# Designing a minibinder against an SRPBCC family protein

The target is an SRPBCC family protein from Sphingopyxis.

Target sequence: MAPDHQAAEAGSTDVMDVQAEFSIEIDAPCSVVWEKVVNLADRPTLKSFSPLTGNWPSETASALVVMDKGTDMIRTETVVKMVPGERFLLKVEAPDSGILAWLDHRIRSSARGSELTMSVIVSVKAPDASIDREAYIAATIDALEQTLTGYRAKVAERI

Starting binder: KRREILRFLESIYDSLSPEEREKFDKIIPPELLKKLKERVAKGDEEDERDRRFFRFLYRIIRALIDKLPPEKREEFKRELDELFQ

Predicted complex (target, then binder):
Amino acid sequence: MAPDHQAAEAGSTDVMDVQAEFSIEIDAPCSVVWEKVVNLADRPTLKSFSPLTGNWPSETASALVVMDKGTDMIRTETVVKMVPGERFLLKVEAPDSGILAWLDHRIRSSARGSELTMSVIVSVKAPDASIDREAYIAATIDALEQTLTGYRAKVAERI
Amino acid sequence: KRREILRFLESIYDSLSPEEREKFDKIIPPELLKKLKERVAKGDEEDERDRRFFRFLYRIIRALIDKLPPEKREEFKRELDELFQ
């Protein structure tokens, strides 16, 4: 008889991890794209924001953000890394949904102006059992594409 | 205890001038107040999601007190910390 070693795994929580990425071309210099990316007021699908600490977009700055997407998502965003004209990395916390995310923006020169890439790593604690991981990834990619398309439109309005 | 948090926010609001109240209203979004009221209506039953929400709320309220006139900050911070022990 095997000894009883079926004890529940200690410290294990039900967590779903997802990665997604999307890129677009924007017909504008990197500095122009950068100014839109770091300005909360220019964020596509934003409903409102309230600065909490620091001076956005400086590193460690934080804000309370409400996104206008489906149910109103309330989250905090904190600037983790900021390299002007190149990279903007945010830590995103949405407690009602059990979400912790790392939302990254990278900008590089391209033949037609700039390439803006958004990528996200999402951890969802205790996800609803009905959530399909592949559907979640697809929806995340769609949200990134919508946001990137919004930034391209905002840049075009400048002209 | 949840109702006490609502009363605390009301007491901050009542202590402010009309101009300060207008600024305070811009800082606390209606969506956050809605979620707090939903949790109060739910009662005192707590699960892990409720605990995460109230830790999140504490951080926000603490940061907002620092935006008040300096003479009002110390007492409100003490009251907040007593509330969230």

All structures here are computed models, and all binding outcomes are predictions drawn from them rather than measurements.

## Step 1: R52→V, I60→V, A63→V

By your best estimate, do R52→V, I60→V and A63→V strengthen, weaken or preserve binding?

Prediction: They weaken it.

All three sit on the binder's fourth helix. R52 hydrogen-bonds to the target's P95 backbone, I60 rests against target L52 and L64, and A63 also meets target L52. Valine cannot make that side-chain hydrogen bond and suits helices poorly. The variant has no reliable modeled position, so these explanations remain inferences.

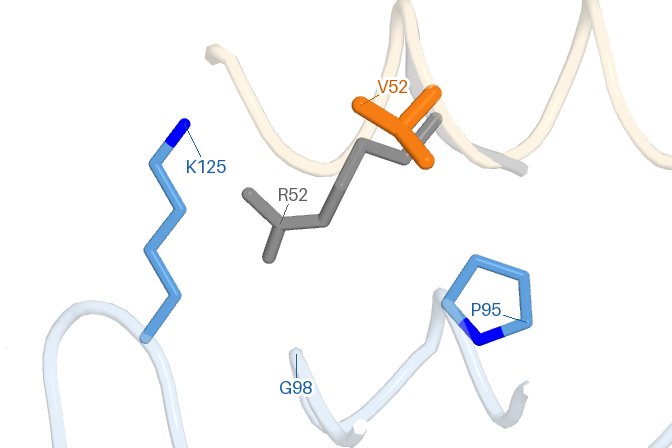
R52→V near target P95, G98 and K125, with the old side chain gray, the new one orange and target residues blue. Each close-up shows one of several predicted models, with close polar atoms joined by dashes; some don't hold up in repeat predictions, and the text doesn't count them.

## Step 2: E38→R

Would ordering E38→R give you a better binder?

Prediction: No, a roughly equivalent one.

Neither side chain at this third-helix position holds a lasting contact with the target, which may explain why reversing the charge matters little. Elsewhere, binder R49 loses its hydrogen bond to the target's D96 backbone. The starting design stays.

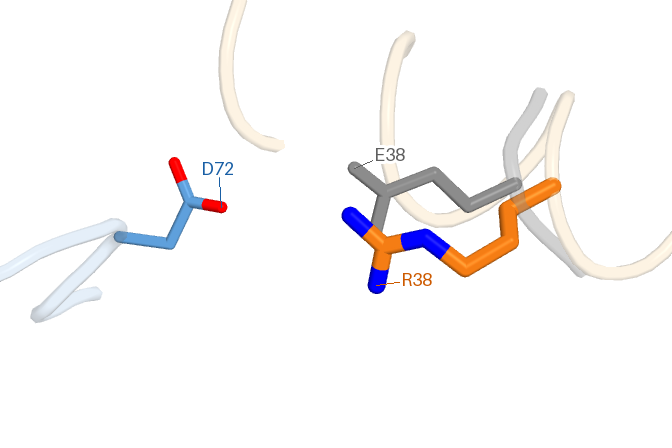
E38→R, shown with target D72.

## Step 3: R39→N, E48→Q, F56→Q

How would R39→N, E48→Q and F56→Q change engagement with the target?

Prediction: They weaken it greatly.

Binder R39 forms a salt bridge with target D96, F56 lies across target I74, R75, T76 and P95, and E48 has no regular partner. The variant cannot be placed with confidence. Neutral amides plausibly give up both a charge pair and a broad nonpolar contact.

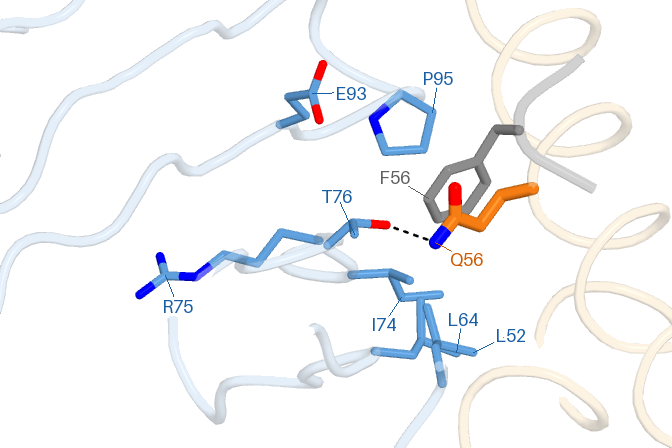
F56→Q among target I74, R75, T76 and P95.

## Step 4: R39→I, E48→Q, R59→W

What is your estimate for binding after R39→I, E48→Q and R59→W?

Prediction: Much weaker.

The binder's R39 and R59 pair with target D96 and E93, respectively. Neither isoleucine nor tryptophan can balance those negative charges, a likely cost, though the modeled arrangement is too uncertain to confirm it.

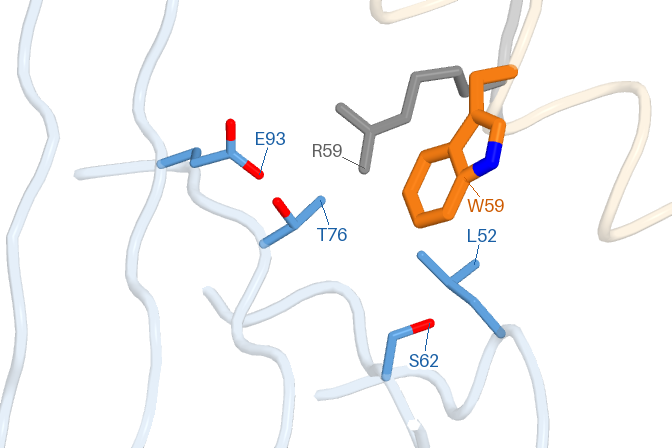
R59→W near target L52, T76 and E93.

## Step 5: E31→L

Would E31→L be a better binder to order?

Prediction: No, a worse one.

On the binder's third helix, E31 forms a salt bridge with target K47 and touches target V66 and I74, while lying near the similarly charged target D72. Leucine might suit the nonpolar neighbors, but no dependable complex emerges. The salt bridge seems to outweigh the nearby repulsion.

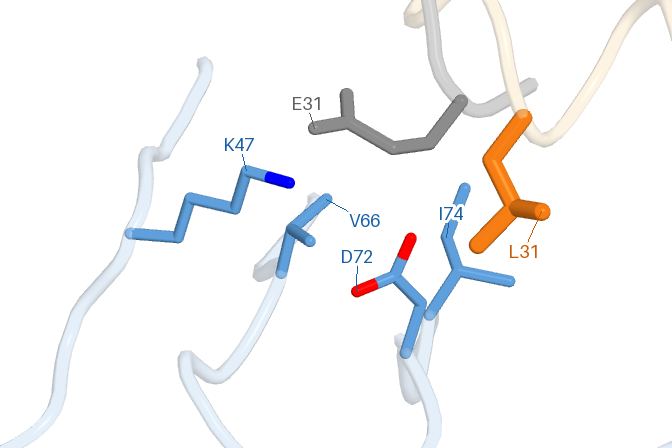
E31→L among target K47, V66, D72 and I74.

## Step 6: E31→R, K35→R, R49→Q

How would engagement respond to E31→R, K35→R and R49→Q?

Prediction: It weakens sharply.

Binder K35 touches target I74 and pairs with target D96, whose backbone accepts a hydrogen bond from binder R49. Arginine keeps the charge at 35, but at 31 it would set a positive charge against target K47. That is one suspect among three replacements, and the variant's placement is unresolved.

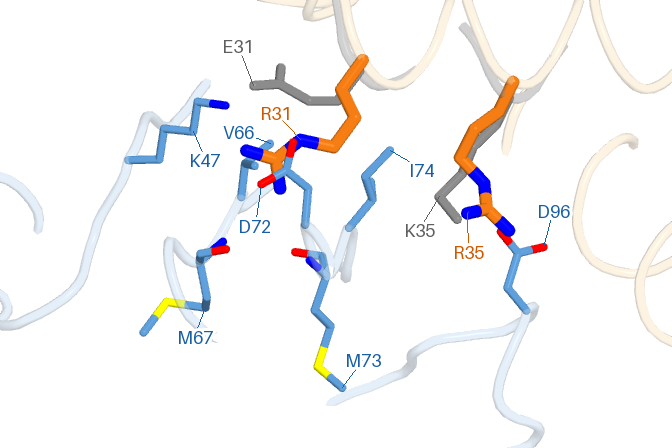
E31→R and K35→R, laid onto the earlier design's pose, near target K47, I74 and D96.

## Step 7: E31→Y

Do you estimate that E31→Y strengthens, weakens or preserves binding?

Prediction: It weakens it greatly.

Again the model finds no convincing fit. Like leucine, tyrosine lacks the charge to pair with target K47, and its bulky ring may also crowd the site.

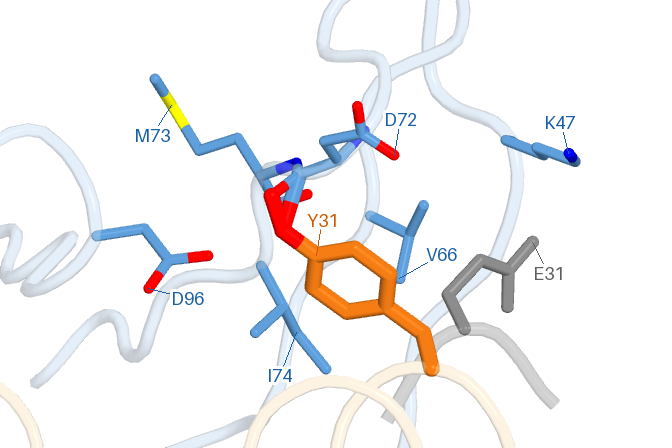
E31→Y near target K47, V66, D72 and I74.

## Step 8: R52→W, F56→L, I60→M

Would ordering R52→W, F56→L and I60→M get you a better binder?

Prediction: No, a far worse one.

These replacements reshape the fourth-helix face that meets target P95, I74 and L64. Leucine covers less surface than phenylalanine, methionine is more flexible than isoleucine, and tryptophan is bulkier than arginine. With no trustworthy complex, their effects cannot be separated.

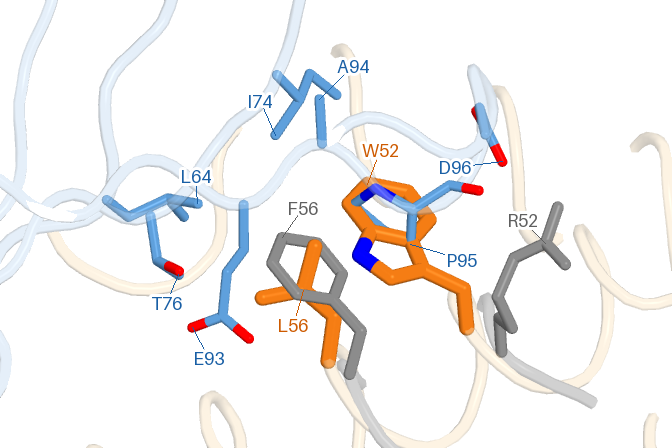
F56→L and R52→W, laid onto the earlier design's pose, near target I74, T76 and P95.

## Step 9: E38→R, F56→W

How would E38→R and F56→W change engagement?

Prediction: They strengthen it greatly.

Binder W56 keeps phenylalanine's contacts with target I74, R75, T76 and P95 and adds a hydrogen bond to T76. Binder F53 now reaches target D96, and binder I60 reaches target T76. R38 still has no lasting partner and changed little alone, so the likely cause is tryptophan's larger ring with its hydrogen-bond donor. Both replacements carry forward.

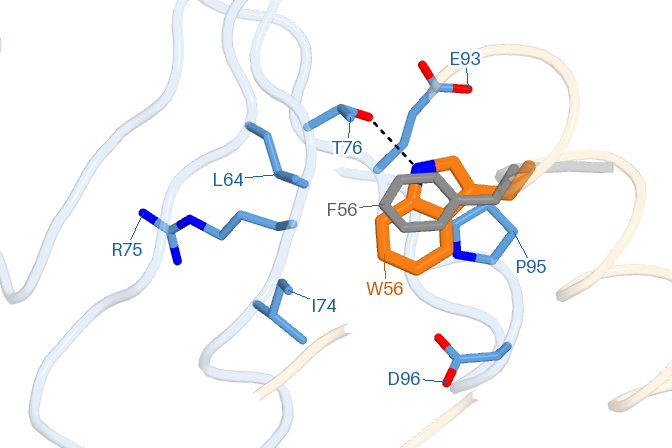
F56→W among target I74, R75, T76 and P95.

## Step 10: E31→P, R49→E, W56→A

What would you estimate E31→P, R49→E and W56→A do to binding?

Prediction: They weaken it severely.

Proline removes the pairing with target K47 and can disrupt the binder's third helix. Glutamate cannot donate binder R49's hydrogen bonds to the target's D96 and A126 backbones, and alanine strips away the ring at 56. Any could contribute, since the variant's position is undetermined.

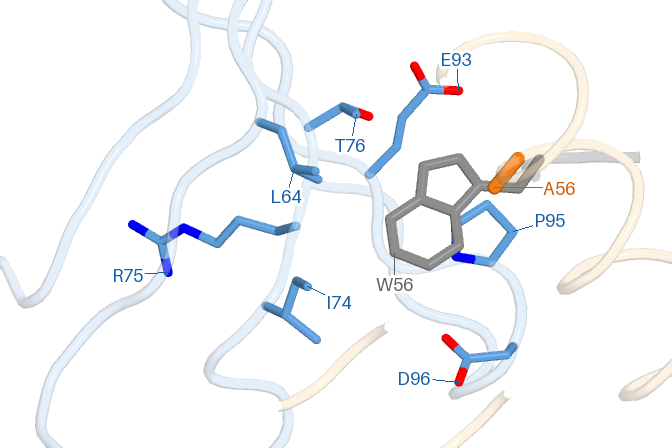
W56→A, laid onto the earlier design's pose, near target I74, T76 and P95.

## Step 11: K35→M

Would ordering K35→M improve on the best design so far?

Prediction: No, it is about equivalent.

Methionine still touches target I74 and D96 but gives up the salt bridge to D96. Binder R49 and R52 lose hydrogen bonds to the target backbone, and W56 loses touch with target I74. These losses cost surprisingly little; perhaps a long side chain does much of lysine's job. K35 stays.

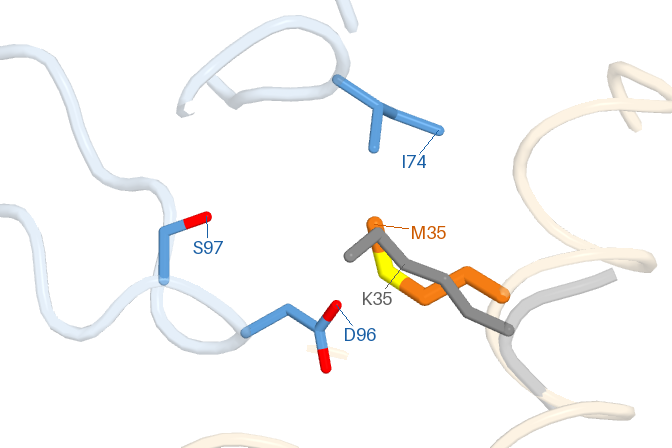
K35→M beside target I74, D96 and S97.

## Step 12: I27→L

How would I27→L alter engagement?

Prediction: It strengthens it.

This second-helix residue hydrogen-bonds through its backbone to target S50. Leucine keeps that bond but loses isoleucine's packing against S50, while binder W56 gains contact with target L64. The local contacts do not explain the gain, though leucine may let the helices settle differently. L27 carries forward.

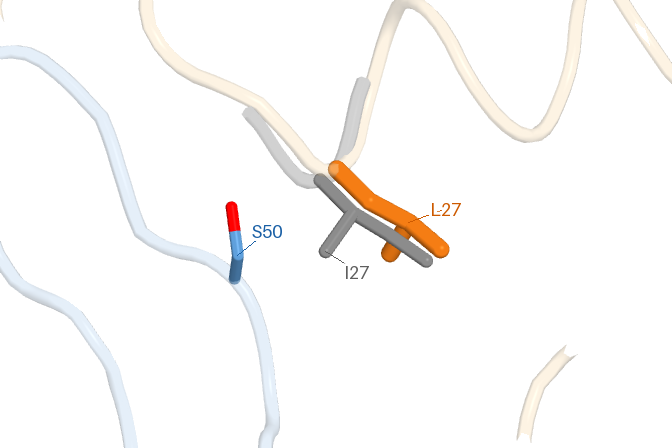
I27→L beside target S50.

## Step 13: L27→I, I60→T

By your estimate, do L27→I and I60→T strengthen, weaken or preserve binding?

Prediction: They weaken it greatly.

The first undoes the previous gain, although the bond to target S50 persists. Binder I60 touches target L52, L64 and T76, whereas smaller, polar threonine reaches only L64. Binder R52 also slips off target P95, and binder K67 gains a hydrogen bond to the target's L52 backbone. Poorer nonpolar coverage probably compounds the reversal.

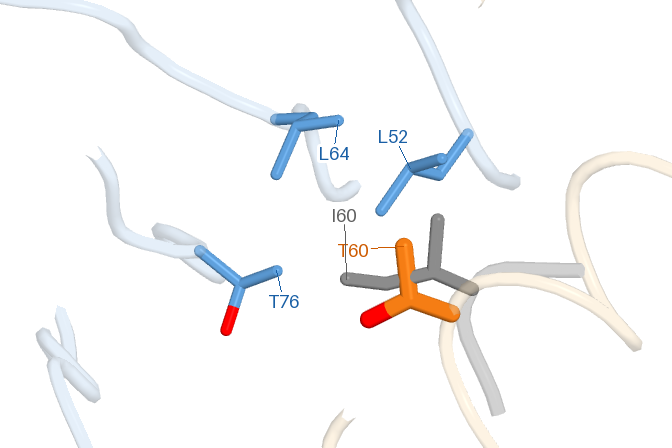
I60→T near target L52, L64 and T76.

## Step 14: K35→R

Would ordering K35→R give you a better binder?

Prediction: No, much the same.

Arginine retains the contact with target I74 and the salt bridge to target D96, though it packs less against D96. One long, positive side chain apparently stands in for another. K35 stays.

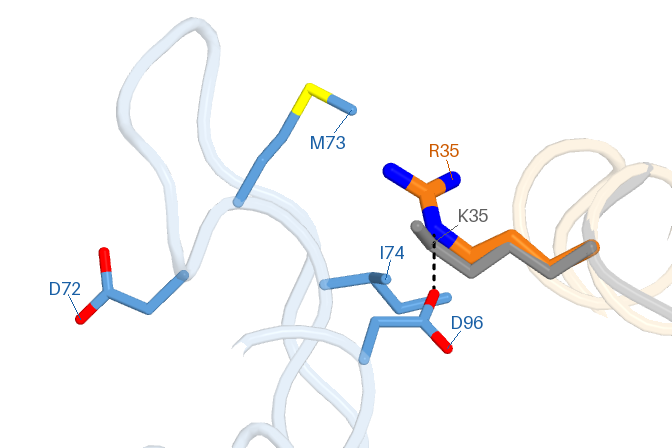
K35→R near target I74 and D96.

## Step 15: D44→G, D47→T, R52→W

How would D44→G, D47→T and R52→W affect engagement?

Prediction: They strengthen it.

Binder R52 touches target P95 but sits near the positive target K125. Tryptophan removes that repulsion, hydrogen-bonds to target E93 and spreads over target E93, P95, G98, I99, L100 and K125. Binder R38 now pairs with target D96, while E31 moves against the like-charged target D72.

Binder loop positions 44 and 47 make no lasting contact before or after. W52 is therefore the plausible driver, although it is never tested alone and also appears in step 8, with different companions. All three replacements carry forward.

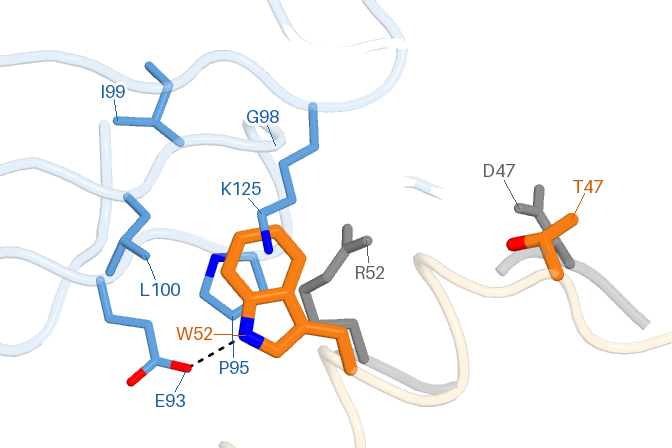
R52→W and D47→T, shown with target E93, P95, L100 and K125.

## Step 16: W52→E, W56→I

What is your estimate for binding with W52→E and W56→I?

Prediction: Far weaker.

Binder E52 only grazes target P95 and K125, and I56 keeps just P95 from tryptophan's broad footprint. The rings' hydrogen bonds to target E93 and T76 vanish. Binder F53 takes up a contact with target P95 as R49 loses one, and binder E48 pairs with target K125, but this apparently cannot make up for two rings.

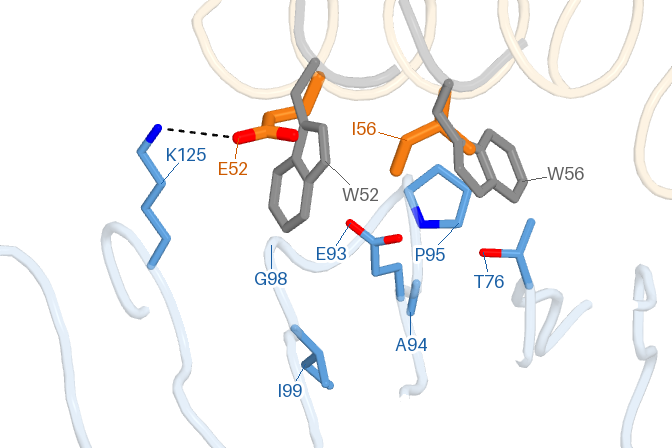
W56→I and W52→E near target T76, E93, P95 and K125.

## Step 17: W56→A, I60→N, L64→R

Would you get a better binder by ordering W56→A, I60→N and L64→R?

Prediction: No, a much worse one.

Binder W56 anchors a wide patch, and binder I60 and L64 both cover target L52. Removing the ring and putting polar groups against that leucine probably dismantles the nonpolar face, though no credible complex is available to show it.

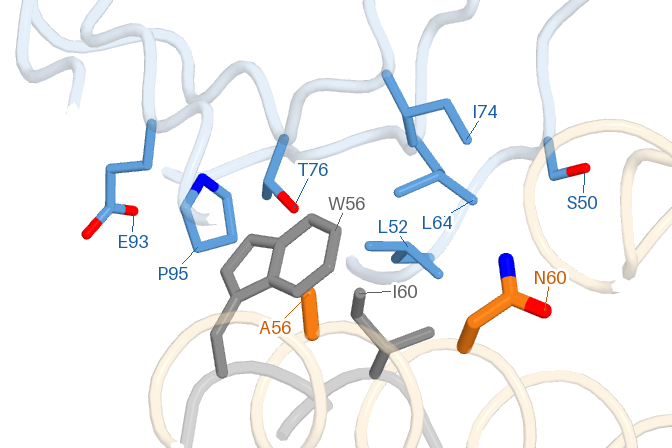
W56→A and I60→N near target L52, L64, T76 and P95.

## Step 18: L27→I, K35→M

How would L27→I and K35→M change engagement?

Prediction: They weaken it.

Binder I27 keeps the bond to target S50. M35 touches target I74 and D96 but forfeits the salt bridge, and binder L32 loses target I74 as E31 shifts toward it. Since K35→M changed little earlier and leucine outperformed isoleucine at 27, the reversal is the likelier cause, though the surrounding design has changed since.

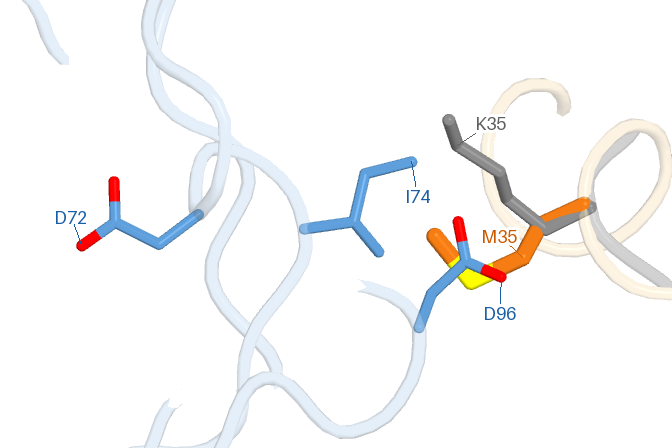
K35→M near target D72, I74 and D96.

## What this target wants

The best design overall comes from step 15 and carries I27→L, E38→R, D44→G, D47→T, R52→W and F56→W. It is predicted to bind far better than the start, with a confidently modeled interface.

Final binder: KRREILRFLESIYDSLSPEEREKFDKLIPPELLKKLKRRVAKGGEETERDRWFFRWLYRIIRALIDKLPPEKREEFKRELDELFQ

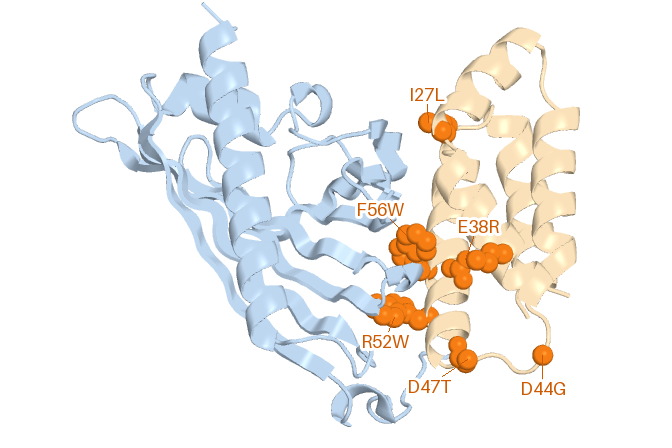
The final complex, with the target pale blue, the binder pale orange and side chains that differ from the start as orange spheres.

The predictions favor a fourth helix with tryptophans at binder positions 52 and 56, flanking target P95 and hydrogen-bonding to target E93 and T76. The evidence is clearest for 56. Further along, they favor nonpolar side chains at binder 60 and 64 to cover target L52, and leucine over isoleucine at binder 27.

Around this core, the favored design pairs binder E31 with target K47, binder R59 with target E93, and binder K35, R38 and R39 with target D96. Position 35 also tolerates arginine and, in one setting, methionine.

The predictions argue against replacing E31, shrinking the ring at 56, or making 60 small and polar. Variants lacking R39 or R59 also fare badly, though those positions are only changed alongside others.